# Side-chain changes in a minibinder against a bacterial Trm112 family protein

Target, a bacterial Trm112 family protein: MDRKLLDLLCSPDTRQPLSLLDSAGLEALNRAIAAGTVRKADGSTLAQPLREALVSRDRKQVFRVEDGIPVLLAEEAIDSSQVADFPAR

Starting binder, 76 residues: QSFRELALYLIRAQVASFAAQPGLAEREFVFPLRNRPFPRARVEDRELRLPDGTRVSARVEYDPAEDRATVRLRRQ

Predicted complex (target, then binder):
Amino acid sequence: MDRKLLDLLCSPDTRQPLSLLDSAGLEALNRAIAAGTVRKADGSTLAQPLREALVSRDRKQVFRVEDGIPVLLAEEAIDSSQVADFPAR
Amino acid sequence: QSFRELALYLIRAQVASFAAQPGLAEREFVFPLRNRPFPRARVEDRELRLPDGTRVSARVEYDPAEDRATVRLRRQ
């Protein structure tokens, strides 16, 4: 994901700055996805591990990146509180 | 100035996804932006070719009221 693009993008509901989710955060999220405990804001369950994601500055929201495209829709937001050991950084 | 550079980046970032959907004639991608980087509506149009030779028209539009950029890719 190009850094210049990230500087212009924001979360759709809160307009928070976004950054690339670090490897520790992605691993924690993927463990929770594998356990079947992660839902998007629309209530549907994530079933597939992610290769890349964005995280809000407050680290409360995660957004998928699919084929280099961030999925920046409020209904697609992933609440990080669902991930029990989601790292602070 | 920098809208042209943003538009080319957004087109490039979307081309692989669009190429992977050969039955899809048109697709739109929406990007909310920060801090209203451009004060007026902007449009950038491009023509490009996919790896299989297909011609694609691309239009990137900025809406200052919503502070968002929209990319529309269409197979010719």

The target site combines helical residues, including Lys4, Leu5, Asp7 and Leu8, with loop residues such as Asp2, Leu9, Cys10, Arg15 and Ile69. The binder meets it through its first helix, its first strand and nearby loops. All structures are models, and effects on binding are predicted from them, not measured. Changed residues always belong to the binder, and each variant is built on and compared with the best design so far.

## 1. Leu10 to Met, Gln14 to Asn, Arg34 to Ala

This variant is predicted to bind less avidly than the starting design, which is retained. Neither helix 1 position had a steady contact, but loop residue Arg34 hydrogen-bonded to the backbone of target Asp7 and Leu8 and lay against Leu8, Leu9, Cys10 and Pro17. Losing that long side chain is a plausible cause, although the changes are not separated and the variant cannot be placed reliably.

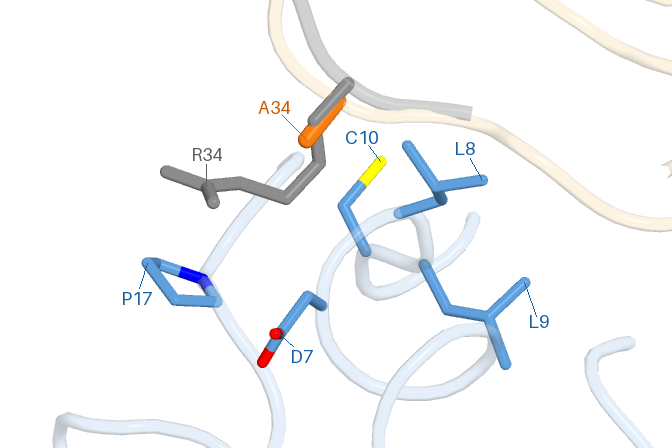
Arg34 to Ala beside target Asp7, Leu8, Leu9, Cys10 and Pro17, with the old side chain gray, the new one orange and target residues blue. Dashes in these pictures mark polar contacts in a single prediction; some don't hold up in repeat predictions, and the text doesn't count them.

## 2. Gln14 to Ser

The prediction is greatly enhanced binding, and Ser14 is carried forward. Gln14, in helix 1, had no consistent partner, and serine only grazes target Ile69. A smaller residue may let the helix settle better, but the contacts do not explain so large a gain.

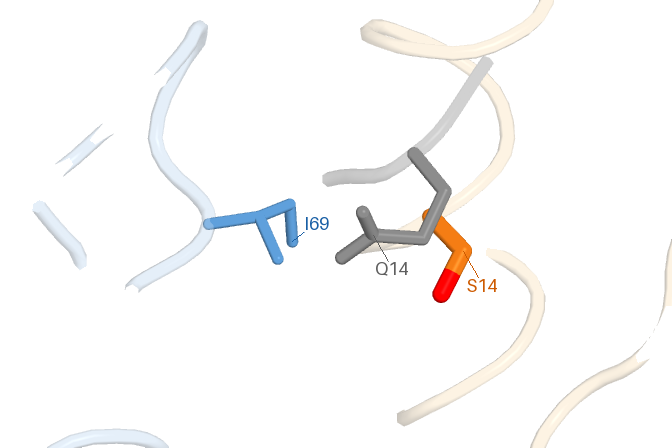
Gln14 to Ser near target Ile69.

## 3. Tyr9 to Lys

This change is computed to be neutral for binding and is not adopted. From helix 1, Tyr9 hydrogen-bonded to target Asp2 and the Leu5 backbone and packed against Lys4, Leu5 and Leu8. Lysine merely brushes target Lys4; why the loss costs so little is unclear.

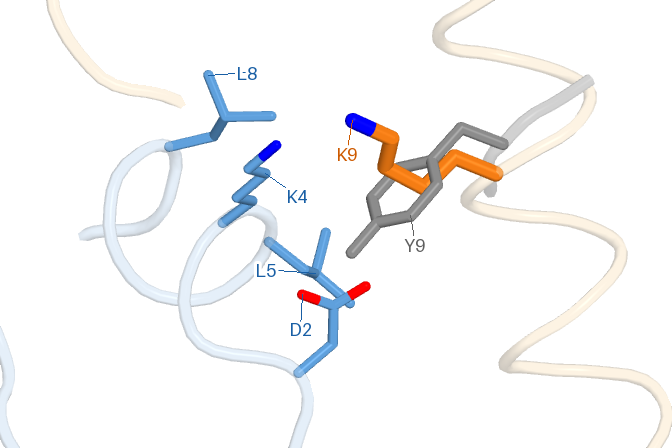
Tyr9 to Lys with target Asp2, Lys4, Leu5 and Leu8.

## 4. Phe31 to Arg

The variant is expected to bind less avidly, so Phe31 stays. Its ring, on strand 1, rested on target Leu5, Leu9 and Ile69. Arginine instead hydrogen-bonds to the target Leu72 backbone, and binder Asn35 bonds to the target Asp7 backbone. These polar contacts apparently cannot replace the hydrophobic packing.

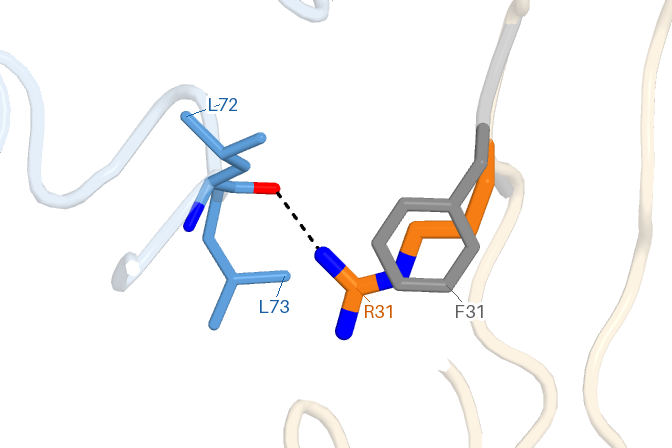
Phe31 to Arg near target Leu72 and Leu73, with the old binder laid onto the new pose.

## 5. Gln1 to Ile

Predicted binding is reduced, and the change is dropped. The N-terminal glutamine only skimmed target Leu8, whereas isoleucine packs against Leu5 and Leu8. That pairing looks chemically suitable and leaves the decline unexplained.

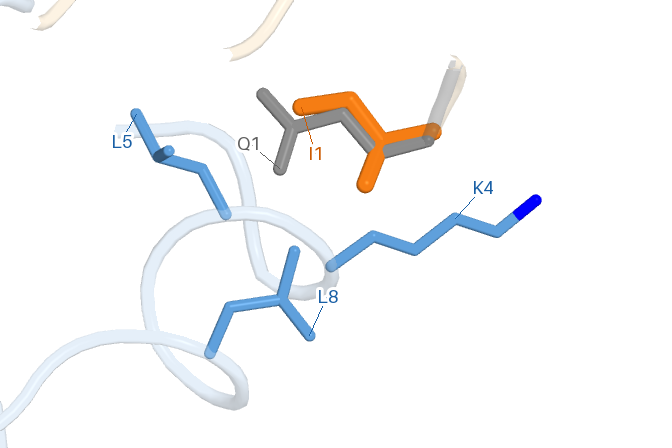
Gln1 to Ile near target Lys4, Leu5 and Leu8, with the old binder laid onto the new pose.

## 6. Leu33 to Trp

This change is modelled as strongly destabilizing for binding and is discarded. Both residues hydrogen-bond through the loop backbone to target Arg15, and the variant adds contacts from binder Phe31 to target Leu73 and from the binder Asp67 backbone to Arg15. These do not account for the loss; the bulky ring may fit the loop poorly.

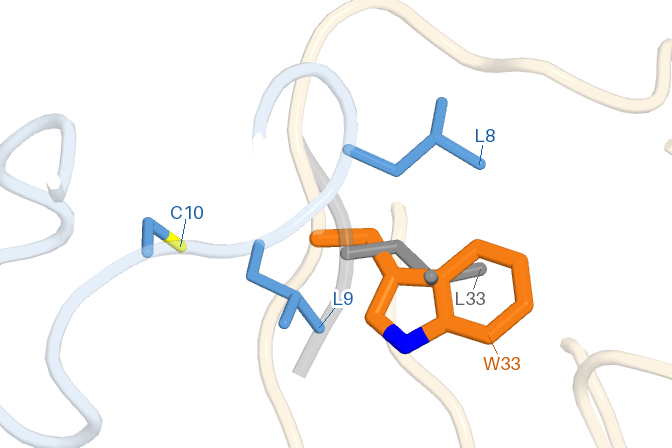
Leu33 to Trp beside target Leu8, Leu9 and Cys10.

## 7. Tyr9 to Phe, Ala13 to Asn, Gln21 to His

This variant is predicted to bind more avidly and becomes the best design so far. Phe9 gives up tyrosine's hydrogen bonds but packs against target Asp2, Lys4, Leu5 and Leu8. Further along helix 1, Asn13 rests on target Leu5, where alanine only brushed Leu5 and Ile69. Loop position 21, previously without a steady partner, now hydrogen-bonds to target Asp67, and the binder's own Asp67 packs against target Arg15. No single change can be credited.

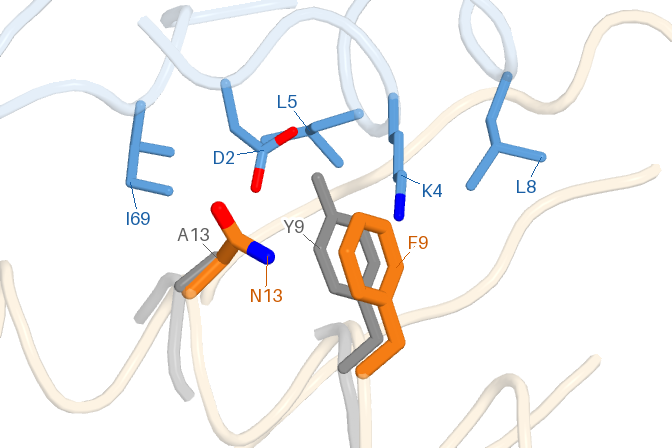
Tyr9 to Phe and Ala13 to Asn with target Asp2, Lys4, Leu5, Leu8 and Ile69.

## 8. Leu33 to Gln

The prediction is sharply reduced binding, so Leu33 remains. Glutamine loses the backbone hydrogen bond to target Arg15 and only grazes Leu8, Leu9, Cys10 and Arg15. The binder shifts, moving its Phe9 from target Asp2, Lys4 and Leu8 toward Leu9 and Pro70. Together with the tryptophan result, this suggests that the loop needs leucine's moderate size and nonpolar character.

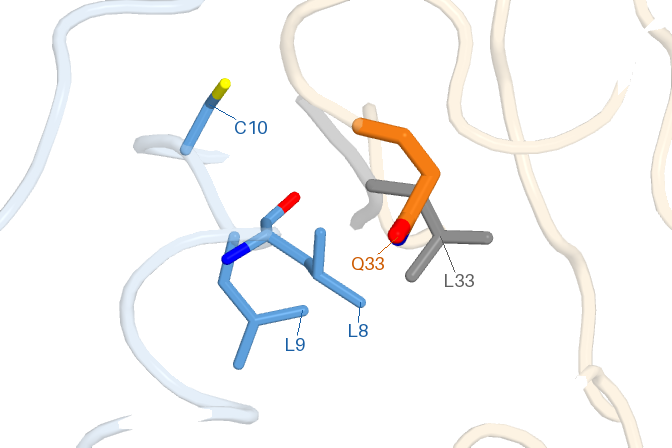
Leu33 to Gln beside target Leu8, Leu9 and Cys10.

## 9. Asp67 to Asn

This change is computed to stabilize binding and is kept. Binder Asp67, on strand 4, packed against target Arg15 and formed a salt bridge with it. Neutral asparagine makes only slight contact there, and binder Pro32 loses its packing on target Cys10. The contacts do not explain the gain, but the salt bridge appears dispensable.

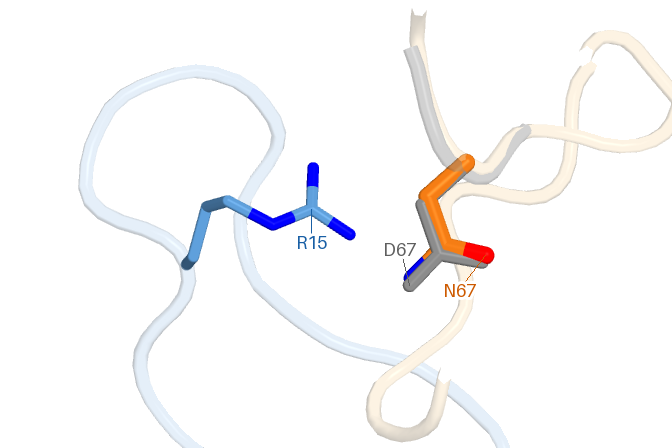
Binder Asp67 to Asn beside target Arg15.

## 10. Asn67 to Gln

The variant is expected to bind far less avidly, and Asn67 is retained. Both amides touch target Arg15 lightly, but with glutamine, binder His21 loses its hydrogen bond to target Asp67. The extra methylene may therefore disturb the fit indirectly.

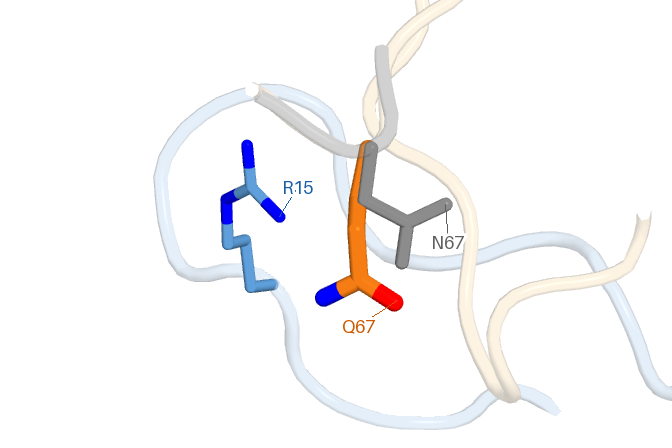
Asn67 to Gln near target Arg15, with the old binder laid onto the new pose.

## 11. Phe9 to Arg

Predicted binding falls steeply, so Phe9 stays. Arginine forms a salt bridge with target Asp2 and still packs on Lys4 and Leu5, but it leaves Leu8 and brings positive charge close to Lys4. Despite new contacts from binder Leu10 and Asn67, binder His21 loses target Asp67 and binder Phe31 loses target Ile69. Since lysine was tolerated here in an earlier design, these wider losses may matter more than charge alone.

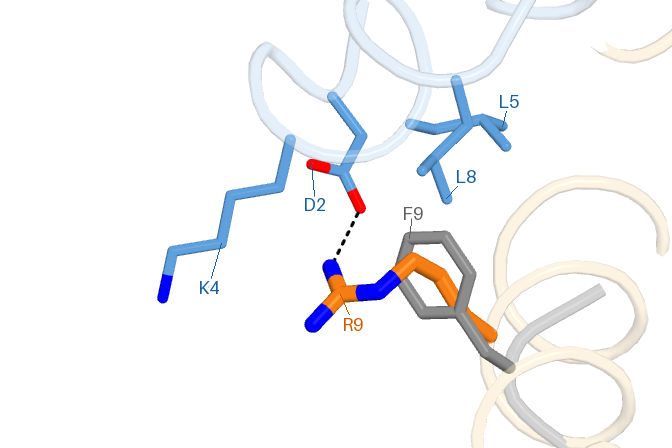
Phe9 to Arg with target Asp2, Lys4, Leu5 and Leu8.

## 12. His21 to Arg

This change is modelled as neutral for binding, and His21 is retained. The hydrogen bond to target Asp67 becomes a salt bridge, and the binder Glu66 backbone bonds to target Arg15. Either polar partner seems to suit the aspartate.

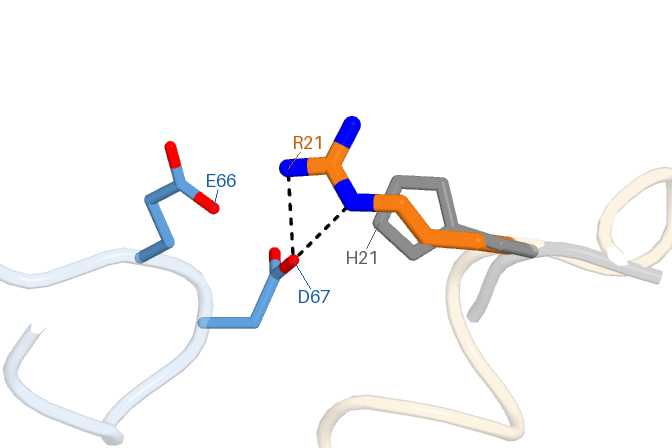
His21 to Arg near target Glu66 and Asp67.

## 13. Ala20 to Val

This variant is predicted to bind much less avidly and is set aside. Ala20, in helix 1, grazed target Asp67, while valine has no stable partner. The binder repositions: its Phe9 leaves target Asp2, Lys4 and Leu8, and its Gln1 and Leu6 move onto Leu5. A branched side chain, less suited to helices, may distort the local structure.

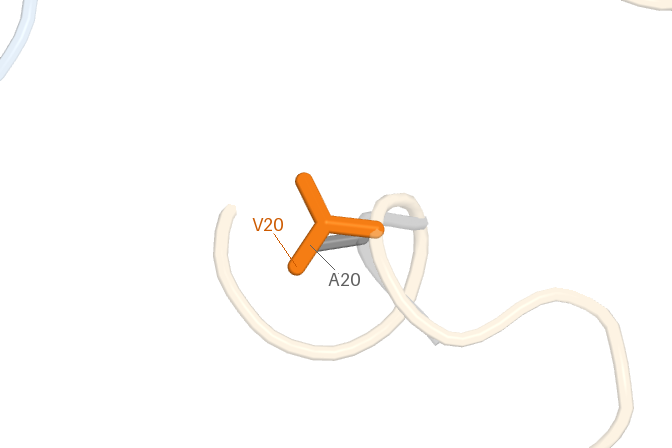
Ala20 to Val, with the old binder laid onto the new pose and no target residue close enough to draw.

## 14. Phe9 to Tyr, Asn13 to Tyr, Arg34 to Met

The prediction is reduced binding, and none of the changes is kept. Both tyrosines hydrogen-bond to target Asp2, Tyr13 also reaches Ile69, and binder Ser17 engages target Asp67. Met34 keeps the backbone bond to target Leu8 and the packing on Cys10 and Pro17, and removes a like charge near Arg57. However, it loses arginine's bond to the Asp7 backbone and its packing on Leu8 and Leu9. That loss may outweigh the gains, though it is not tested alone.

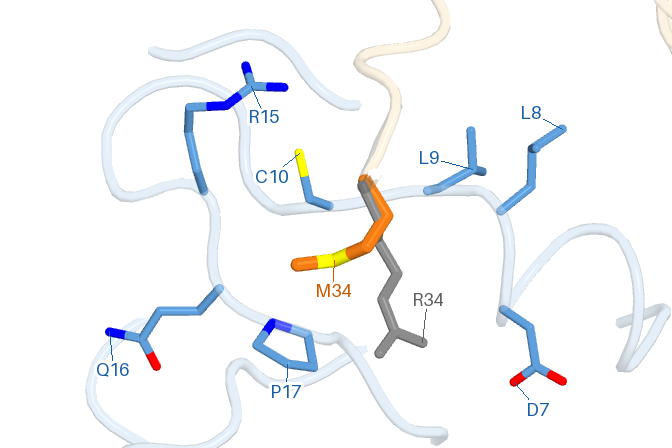
Arg34 to Met with target Asp7, Leu8, Leu9, Cys10, Arg15, Gln16 and Pro17.

## 15. Phe29 to Ser, Phe31 to Ala, Glu66 to Pro

These changes are computed to destabilize binding severely and are rejected. Both strand 1 rings packed on target Ile69, with Phe31 also covering Leu5 and Leu9, while binder loop residue Glu66 only brushed target Arg15. The variant has no dependable modelled position. Loss of hydrophobic cover is a likely cause, but the proline may contribute.

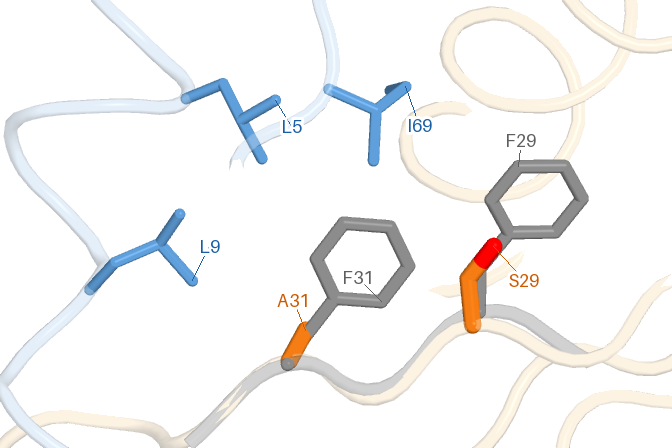
Phe31 to Ala and Phe29 to Ser near target Leu5, Leu9 and Ile69, with the variant laid onto the earlier design's pose.

## 16. Phe29 to Ile

The variant is expected to bind far less avidly, so Phe29 stays. Isoleucine packs on target Leu73 instead of Ile69, and the binder shifts, its Phe9 trading target Asp2, Lys4 and Leu8 for Met1 and Leu9. Hydrophobicity alone seems insufficient; the ring's shape and reach probably matter.

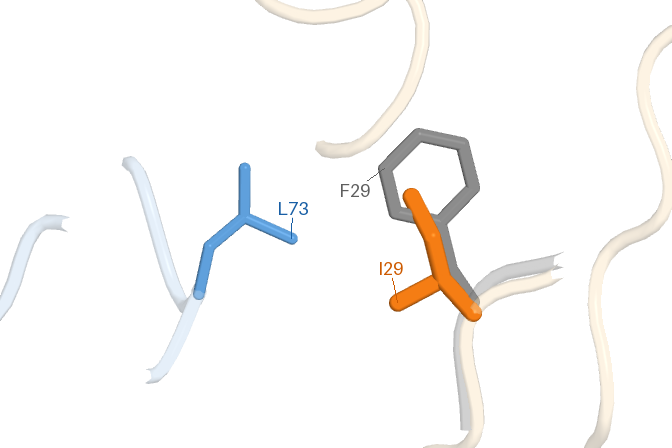
Phe29 to Ile near target Leu73, with the old binder laid onto the new pose.

## The best design and the target's preferences

The best design is variant 9, which carries Tyr9 to Phe, Ala13 to Asn, Gln14 to Ser, Gln21 to His and Asp67 to Asn. It is predicted to bind far better than the start, with a confidently modelled interface.

Final binder: QSFRELALFLIRNSVASFAAHPGLAEREFVFPLRNRPFPRARVEDRELRLPDGTRVSARVEYDPAENRATVRLRRQ

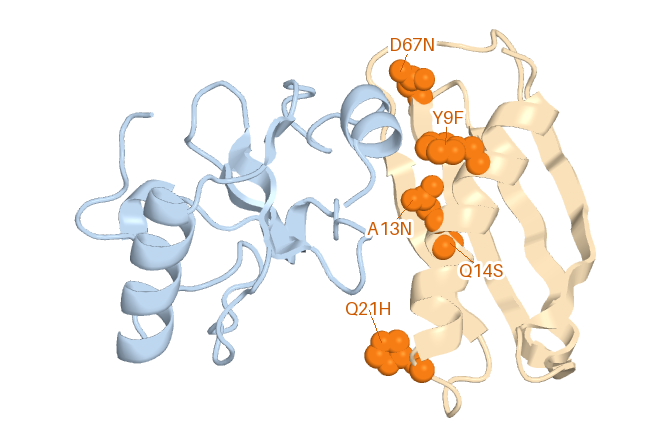
The final complex, with the target pale blue, the binder pale orange and side chains that differ from the start as orange spheres.

The predictions favor aromatic cover of target Leu5, Leu8, Leu9 and Ile69, supplied by binder Phe9, Phe29 and Phe31, although position 9 tolerated lysine in an earlier design. Binder Pro32, Leu33 and Arg34 hydrogen-bond along target Asp7, Leu8, Cys10 and Arg15, largely through backbone atoms. Leucine is preferred at 33, and arginine appears useful at 34, though it was only replaced in combination. At the edges, binder His21 or Arg21 suits target Asp67, and binder Arg27 pairs with target Glu66. Serine is favored at binder position 14, alanine at 20 and asparagine at 67.

The predictions argue against arginine at binder positions 9 and 31, isoleucine at 1 and 29, valine at 20, tryptophan or glutamine at 33, and glutamine at 67. They give no reason to add salt bridges for their own sake, and they disfavor changes that shift the binder and pull Phe9 away from target Asp2, Lys4 and Leu8.